The surface we're looking at belongs to a lactoylglutathione lyase from Campylobacterales. It is a patch of largely hydrophobic strand residues, bordered by loops and a stretch of helix, and an 84-residue minibinder lays two helices across it. Everything I say about structure and binding is inferred by computation; none of it has been measured.

Here is the target: MKFHHIGIATKSLKTSLDFVNKNFEVINISEEIFDENQDATLQMIETKDLNIELVTGNVVDKLIKAKTTYYHICYEVEDINEAIDNFKGAIVISEPKPAVLFDNREVAFLMTPLGLVELLNAN

And here is the starting binder: SEEESEEERRERRRQEQMARALRKLLKQFKRRMQEAREKGASEEEIEALKEEMAQHMYNIVQYYGGEFSPDVQEVLRKMRALIQ

Predicted starting complex, target first:
Amino acid sequence: MKFHHIGIATKSLKTSLDFVNKNFEVINISEEIFDENQDATLQMIETKDLNIELVTGNVVDKLIKAKTTYYHICYEVEDINEAIDNFKGAIVISEPKPAVLFDNREVAFLMTPLGLVELLNAN
Amino acid sequence: SEEESEEERRERRRQEQMARALRKLLKQFKRRMQEAREKGASEEEIEALKEEMAQHMYNIVQYYGGEFSPDVQEVLRKMRALIQ
Repeated sequence: MKFHHIGIATKSLKTSLDFVNKNFEVINISEEIFDENQDATLQMIETKDLNIELVTGNVVDKLIKAKTTYYHICYEVEDINEAIDNFKGAIVISEPKPAVLFDNREVAFLMTPLGLVELLNAN
Repeated sequence: SEEESEEERRERRRQEQMARALRKLLKQFKRRMQEAREKGASEEEIEALKEEMAQHMYNIVQYYGGEFSPDVQEVLRKMRALIQ
């Protein structure tokens, strides 16, 4: 597995992006994009040291209400189905589905004792 | 008159998903507790497993949030009984 990004829940993509622009060395900013499968509007920010995915929408409404910003970490894997099988103790929250932000590469979400983990298929 | 609003429908689905996730976790916990006892796990090892399960349960509950449906309440009651 290879670390890919951290997911950050926010009520306002603009406000959070402004914070990132001010405090991090930003290399690239994606357009805002709605992912129907996740029921969320997403924006990927590539920084020198860390990719940050900003997430707003219904999927994070409860997190925002609870004042929680750290949503998930994401790892890239060669075979998502094999990776799910090998992820001992995780509970599948969302089965593999195409993610528009990643050109329809499949993503899955797993809950763990350490928090929510996203798996992103390499292909 | 009993029309469910979009927000009420979304909340119902969220509660159903939470219950499903908690049931999967409960099944896993029962299996891991049984395996641990069969291997002669110490009281410290059993307590550590209970703490891990409690944290996992809390993460699921916090992720979905909201008021707990009867199904969620029942699963939580069963899990608390095992963690105690």

The binder's first helix reaches target N58 and K62 near one end, and G89 and I91 farther along. Its second helix covers target Y71, I93 and the run from M111 to P113. Each mutant is made from the best design so far, which I'll call the parent, and every change is to the binder.

We begin with L25M/Q28E, which would seem to leave affinity for the target much lower. In the parent, first-helix L25 rests against target I91, while Q28 hydrogen-bonds to the backbone of target G89. Methionine is more flexible than leucine, and glutamate lacks glutamine's hydrogen-bond donor. Either could matter, but the mutant can't be placed reliably on the target, so its contacts are unknown.

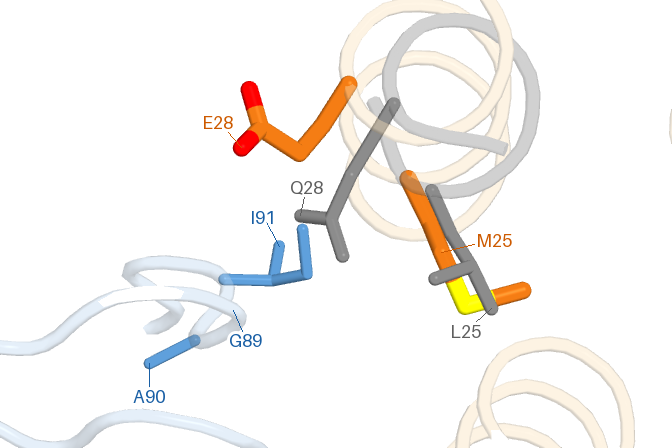
L25M/Q28E beside target G89, A90 and I91, with old side chains in gray, new ones in orange and target residues in blue. Only one of the repeated predictions is pictured each time, with dashes for its possible hydrogen bonds; the text counts only contacts that most of the models share.

For R10E/Q28E, we'd expect binding to be weaker than the parent's. Alongside the same glutamate at 28, we reverse the charge of R10, which lies against target N58. The model again finds no trustworthy placement, and we can't divide the blame.

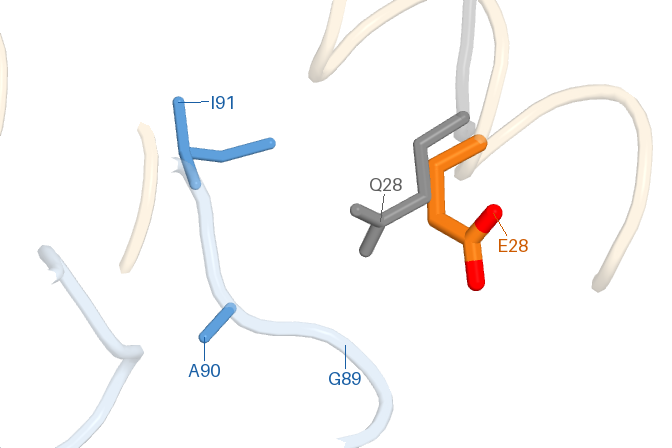
Q28E near target G89, A90 and I91.

The Q28V/H56F mutant is predicted to lose affinity. Second-helix H56 hydrogen-bonds to the backbone of target M111 and sits against T112 and P113. Phenylalanine keeps the packing and extends it to target A90 and I91, but cannot make that bond, while valine at 28 loses its hold on the target. Perhaps the extra nonpolar contact doesn't repay the lost backbone bonds.

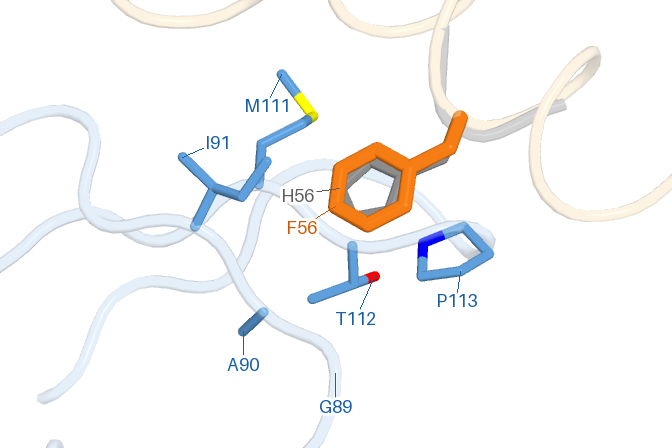
H56F among target G89, A90, I91, M111, T112 and P113.

Given R10H/R14K, the mutant is expected to fall far short of the parent. These first-helix arginines touch target N58 and K62, respectively. R14 puts positive charge beside a lysine, and K14 would still carry that charge, while histidine shortens the reach at 10. With no dependable model of the complex, the cause stays open.

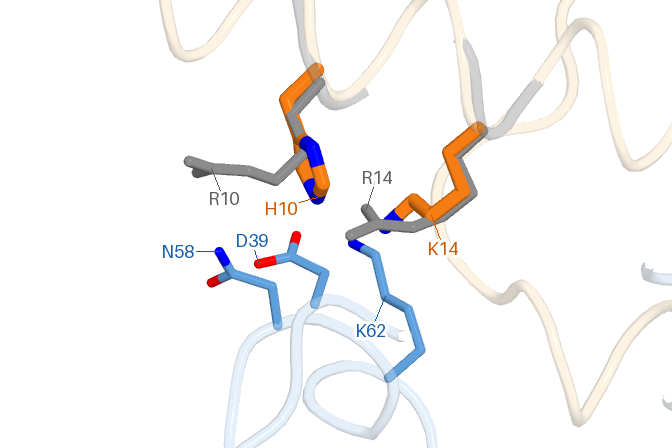
R10H/R14K laid onto the parent's pose, with target D39, N58 and K62.

Now I60F, which appears to leave predicted affinity much lower. I60, on the second helix, rests on target M111. The mutant has no convincing bound arrangement, and my inference is that the larger, rigid ring fits poorly where isoleucine sits.

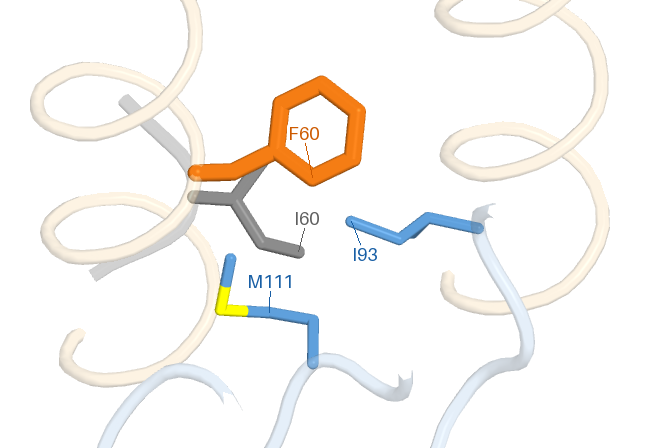
I60F next to target I93 and M111.

With Y58R/Y63L, also on the second helix, we'd expect stronger binding than the parent's. Position 58 has no lasting target contact before or after. Binder Y63 touches target Y71, I93, M111 and L116, whereas leucine keeps only M111. Meanwhile, binder K24 gains a hydrogen bond to the backbone of target V92. The smaller side chain may let the helices settle differently, though we can't separate its effect from the arginine's. This mutant becomes the parent.

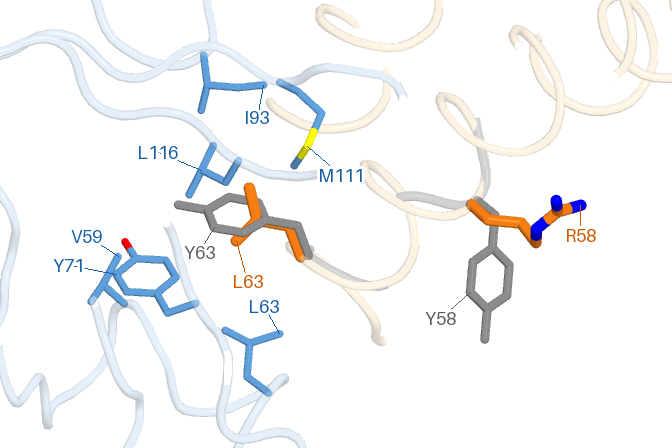
Y58R/Y63L with target V59, L63, Y71, I93, M111 and L116.

The G66E mutant should, by the computation, gain affinity. Glycine, in the loop after the second helix, only grazes target K62, and glutamate makes no persistent contact itself. The new contacts are elsewhere: binder E67 forms a salt bridge with target K62, binder R10 forms one with target D39, and binder Q62 meets target L63. Replacing a flexible glycine may reshape the loop and position its neighbours. We carry G66E forward.

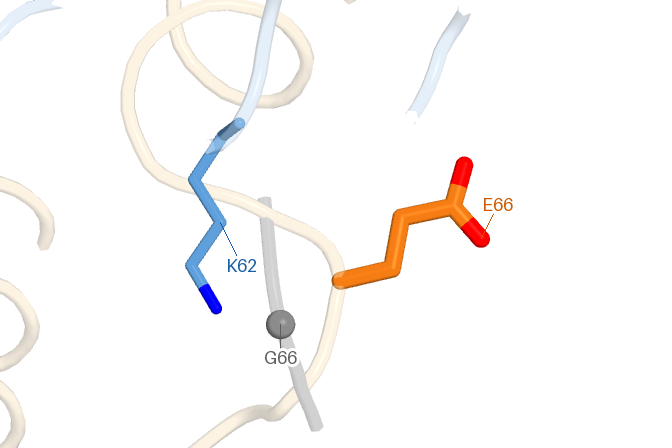
G66E near target K62.

Given H56T, we expect binding to fall well short of the new parent's. Threonine still touches target M111, but gives up histidine's backbone bond and its packing on T112 and P113. Binder L63 picks up target Y71, yet the R10–D39 and E67–K62 salt bridges go, as does a hydrogen bond from binder Q62 to target T68. In this setting, the shorter side chain seems to disturb distant parts of the interface.

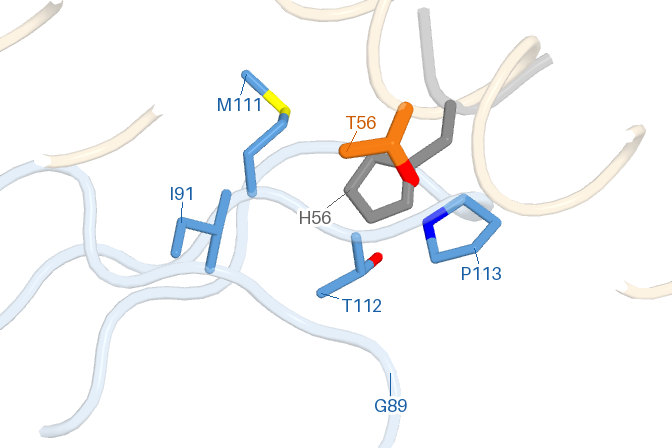
H56T with target G89, I91, M111, T112 and P113.

It would seem that Q62L/Y64I leaves affinity much lower. At binder position 62, leucine stays against target L63 and touches T68, but cannot hydrogen-bond to it as glutamine does. At 64, isoleucine gives up tyrosine's packing on target I93 and merely brushes K62. The first helix also loses contacts with target N58 and K62. Either change could be responsible.

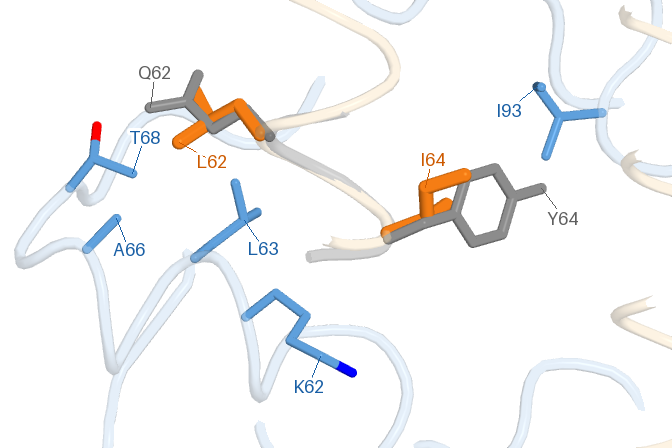
Q62L/Y64I with target K62, L63, A66, T68 and I93.

For E67Y, we'd expect far weaker binding than the parent's. The loop glutamate pairs with target K62 and K65, while neutral tyrosine finds no stable partner, and binder R10 loses its bridge to target D39. One reading is that the ring gives up those charge pairs and offers nothing in return.

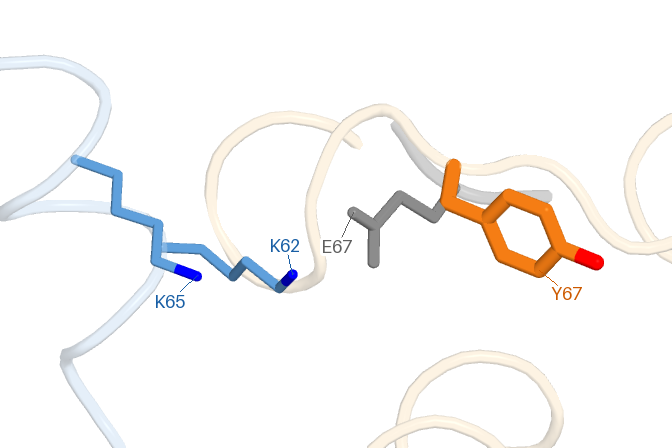
E67Y near target K62 and K65.

The Q28Y mutant is predicted to lose a great deal of affinity. In this parent, glutamine simply lies against target G89. Tyrosine keeps that contact, hydrogen-bonds to the G89 backbone and reaches I91, and binder L63 gains target Y71. The contacts look richer, so they don't explain the result.

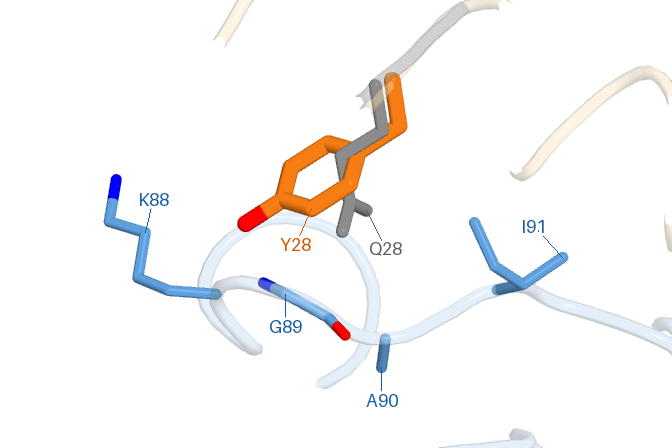
Q28Y beside target K88, G89, A90 and I91.

Given R14K/L25I, the mutant is expected to bind far less well than the parent. Here R14 hydrogen-bonds to the backbone of target N58, and L25 rests on target I91. Lysine has less reach and fewer donors, and isoleucine branches closer to the helix backbone. Both changes look conservative, yet no reliable complex emerges to tell us which matters.

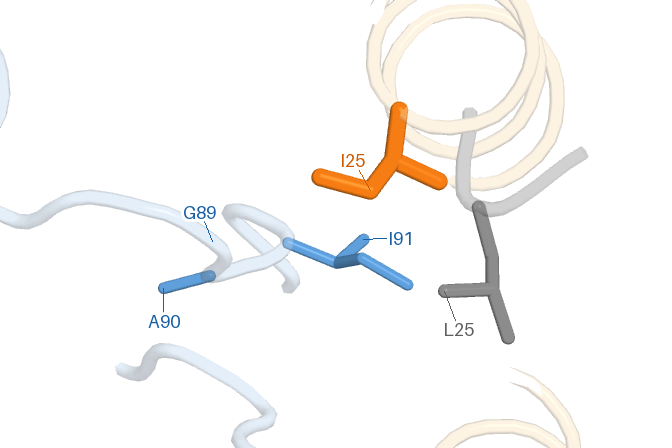
L25I near target G89, A90 and I91.

Next is H56T/E67P, which would seem to leave affinity higher. Threonine again lacks the backbone bond, though it now touches both target M111 and T112. Proline gives up the salt bridges to target K62 and K65, and binder E11 loses its own to K62. In exchange, binder Q28 reaches target I91, and binder L63 meets target L63 and Y71, while binder Q62 lets go of target L63.

Remember that H56T alone fares badly in this same parent, so adding proline turns the prediction around. It may stiffen the loop in a shape that suits the new packing, although we haven't seen E67P by itself. Evidently the E67 salt bridges are dispensable in the right setting. Both changes go into the parent.

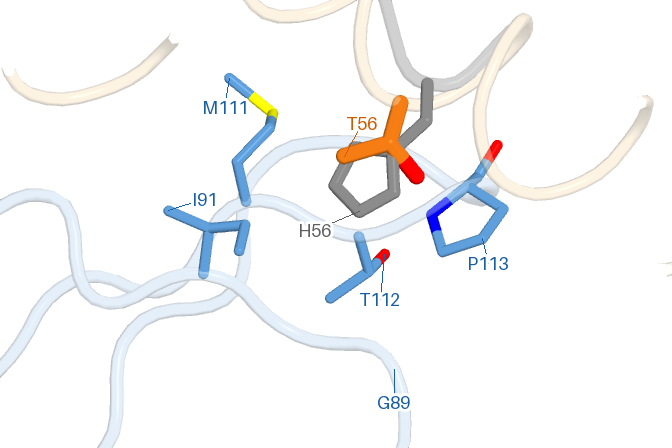
H56T with target G89, I91, M111, T112 and P113.

For I60F in this background, we'd expect much weaker binding than the parent's. The ring leaves target M111 for I91 and I93. Binder L25, Q28 and T56 gain contacts around target G89 and I91, but R10 and R14 come away from target N58 and K62. That suggests the bulkier residue shifts the binder, engaging one edge of the site at the other's expense.

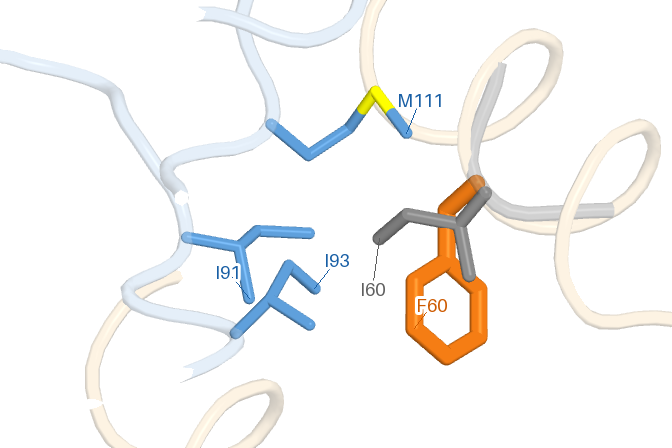
I60F among target I91, I93 and M111.

The K24A/I60F mutant is predicted to lose much of the parent's affinity. Alanine removes lysine's packing on target I91 and its bond to the V92 backbone. F60 sits on target I93, and the two arginines again let go. Since I60F alone is so costly, we can't tell what K24A contributes.

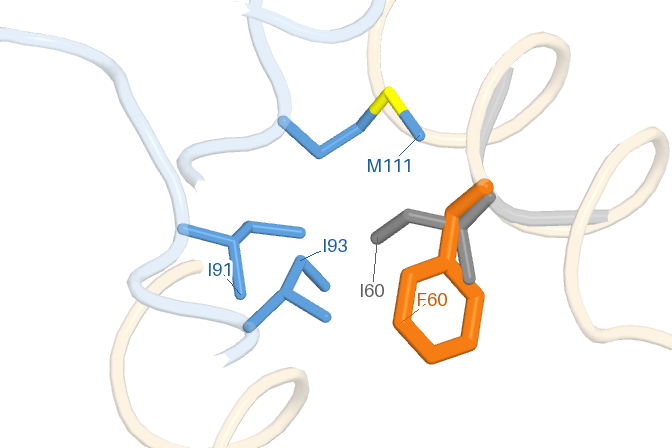
I60F with target I91, I93 and M111.

Given I60F/Q62L, we expect the mutant to fall far below the parent. Leucine trades the hydrogen bond to target T68 for packing on target L63. Phenylalanine again moves from target M111 to I93, and the arginine contacts disappear. The recurring pattern points toward F60, leaving the leucine's own effect unresolved.

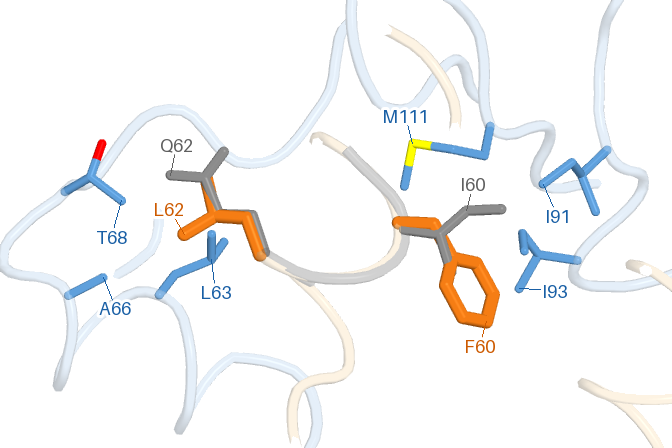
I60F/Q62L with target L63, A66, T68, I91, I93 and M111.

So our best design carries H56T/Y58R/Y63L/G66E/E67P. It is predicted to bind far better than the starting design, and its interface is modelled with confidence.

Here is its sequence: SEEESEEERRERRRQEQMARALRKLLKQFKRRMQEAREKGASEEEIEALKEEMAQTMRNIVQLYGEPFSPDVQEVLRKMRALIQ

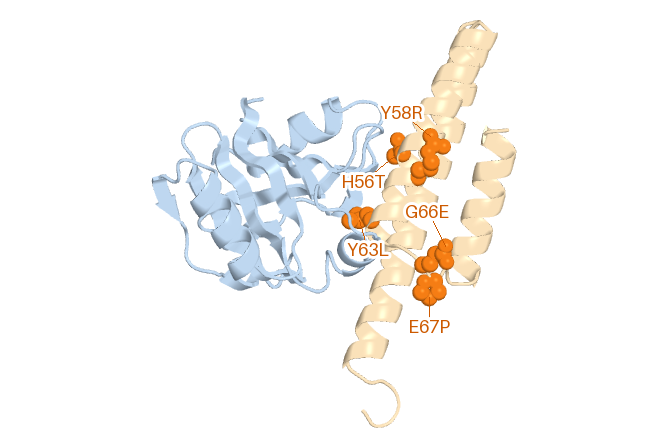
The whole final complex, with the target in pale blue, the binder in pale orange and side chains that differ from the start as orange spheres.

What, then, does this target want? The predictions favor moderately sized aliphatic side chains on its hydrophobic patch: binder L25 on target I91, I60 on M111, and L63 on target L63, Y71 and M111, with aromatic Y64 covering I93. Around these, they favor polar side chains that bond to the target: K24 to the V92 backbone, Q28 to the A90 backbone, N59 to the T112 and P113 backbone, and Q62 to T68. R10 and R14 hold the edge at target N58 and K62, although several of these preferences rest only on paired changes.

In the binder's loop, the predictions favor glutamate at 66, whose backbone ends up bonding to target K62, and proline at 67 together with threonine at 56. They argue against that threonine alone, against phenylalanine at 60, and against tyrosine at 28 or 67. Above all, they favor keeping both edges of the site engaged, because added contacts in one spot need not improve the fit of the whole binder.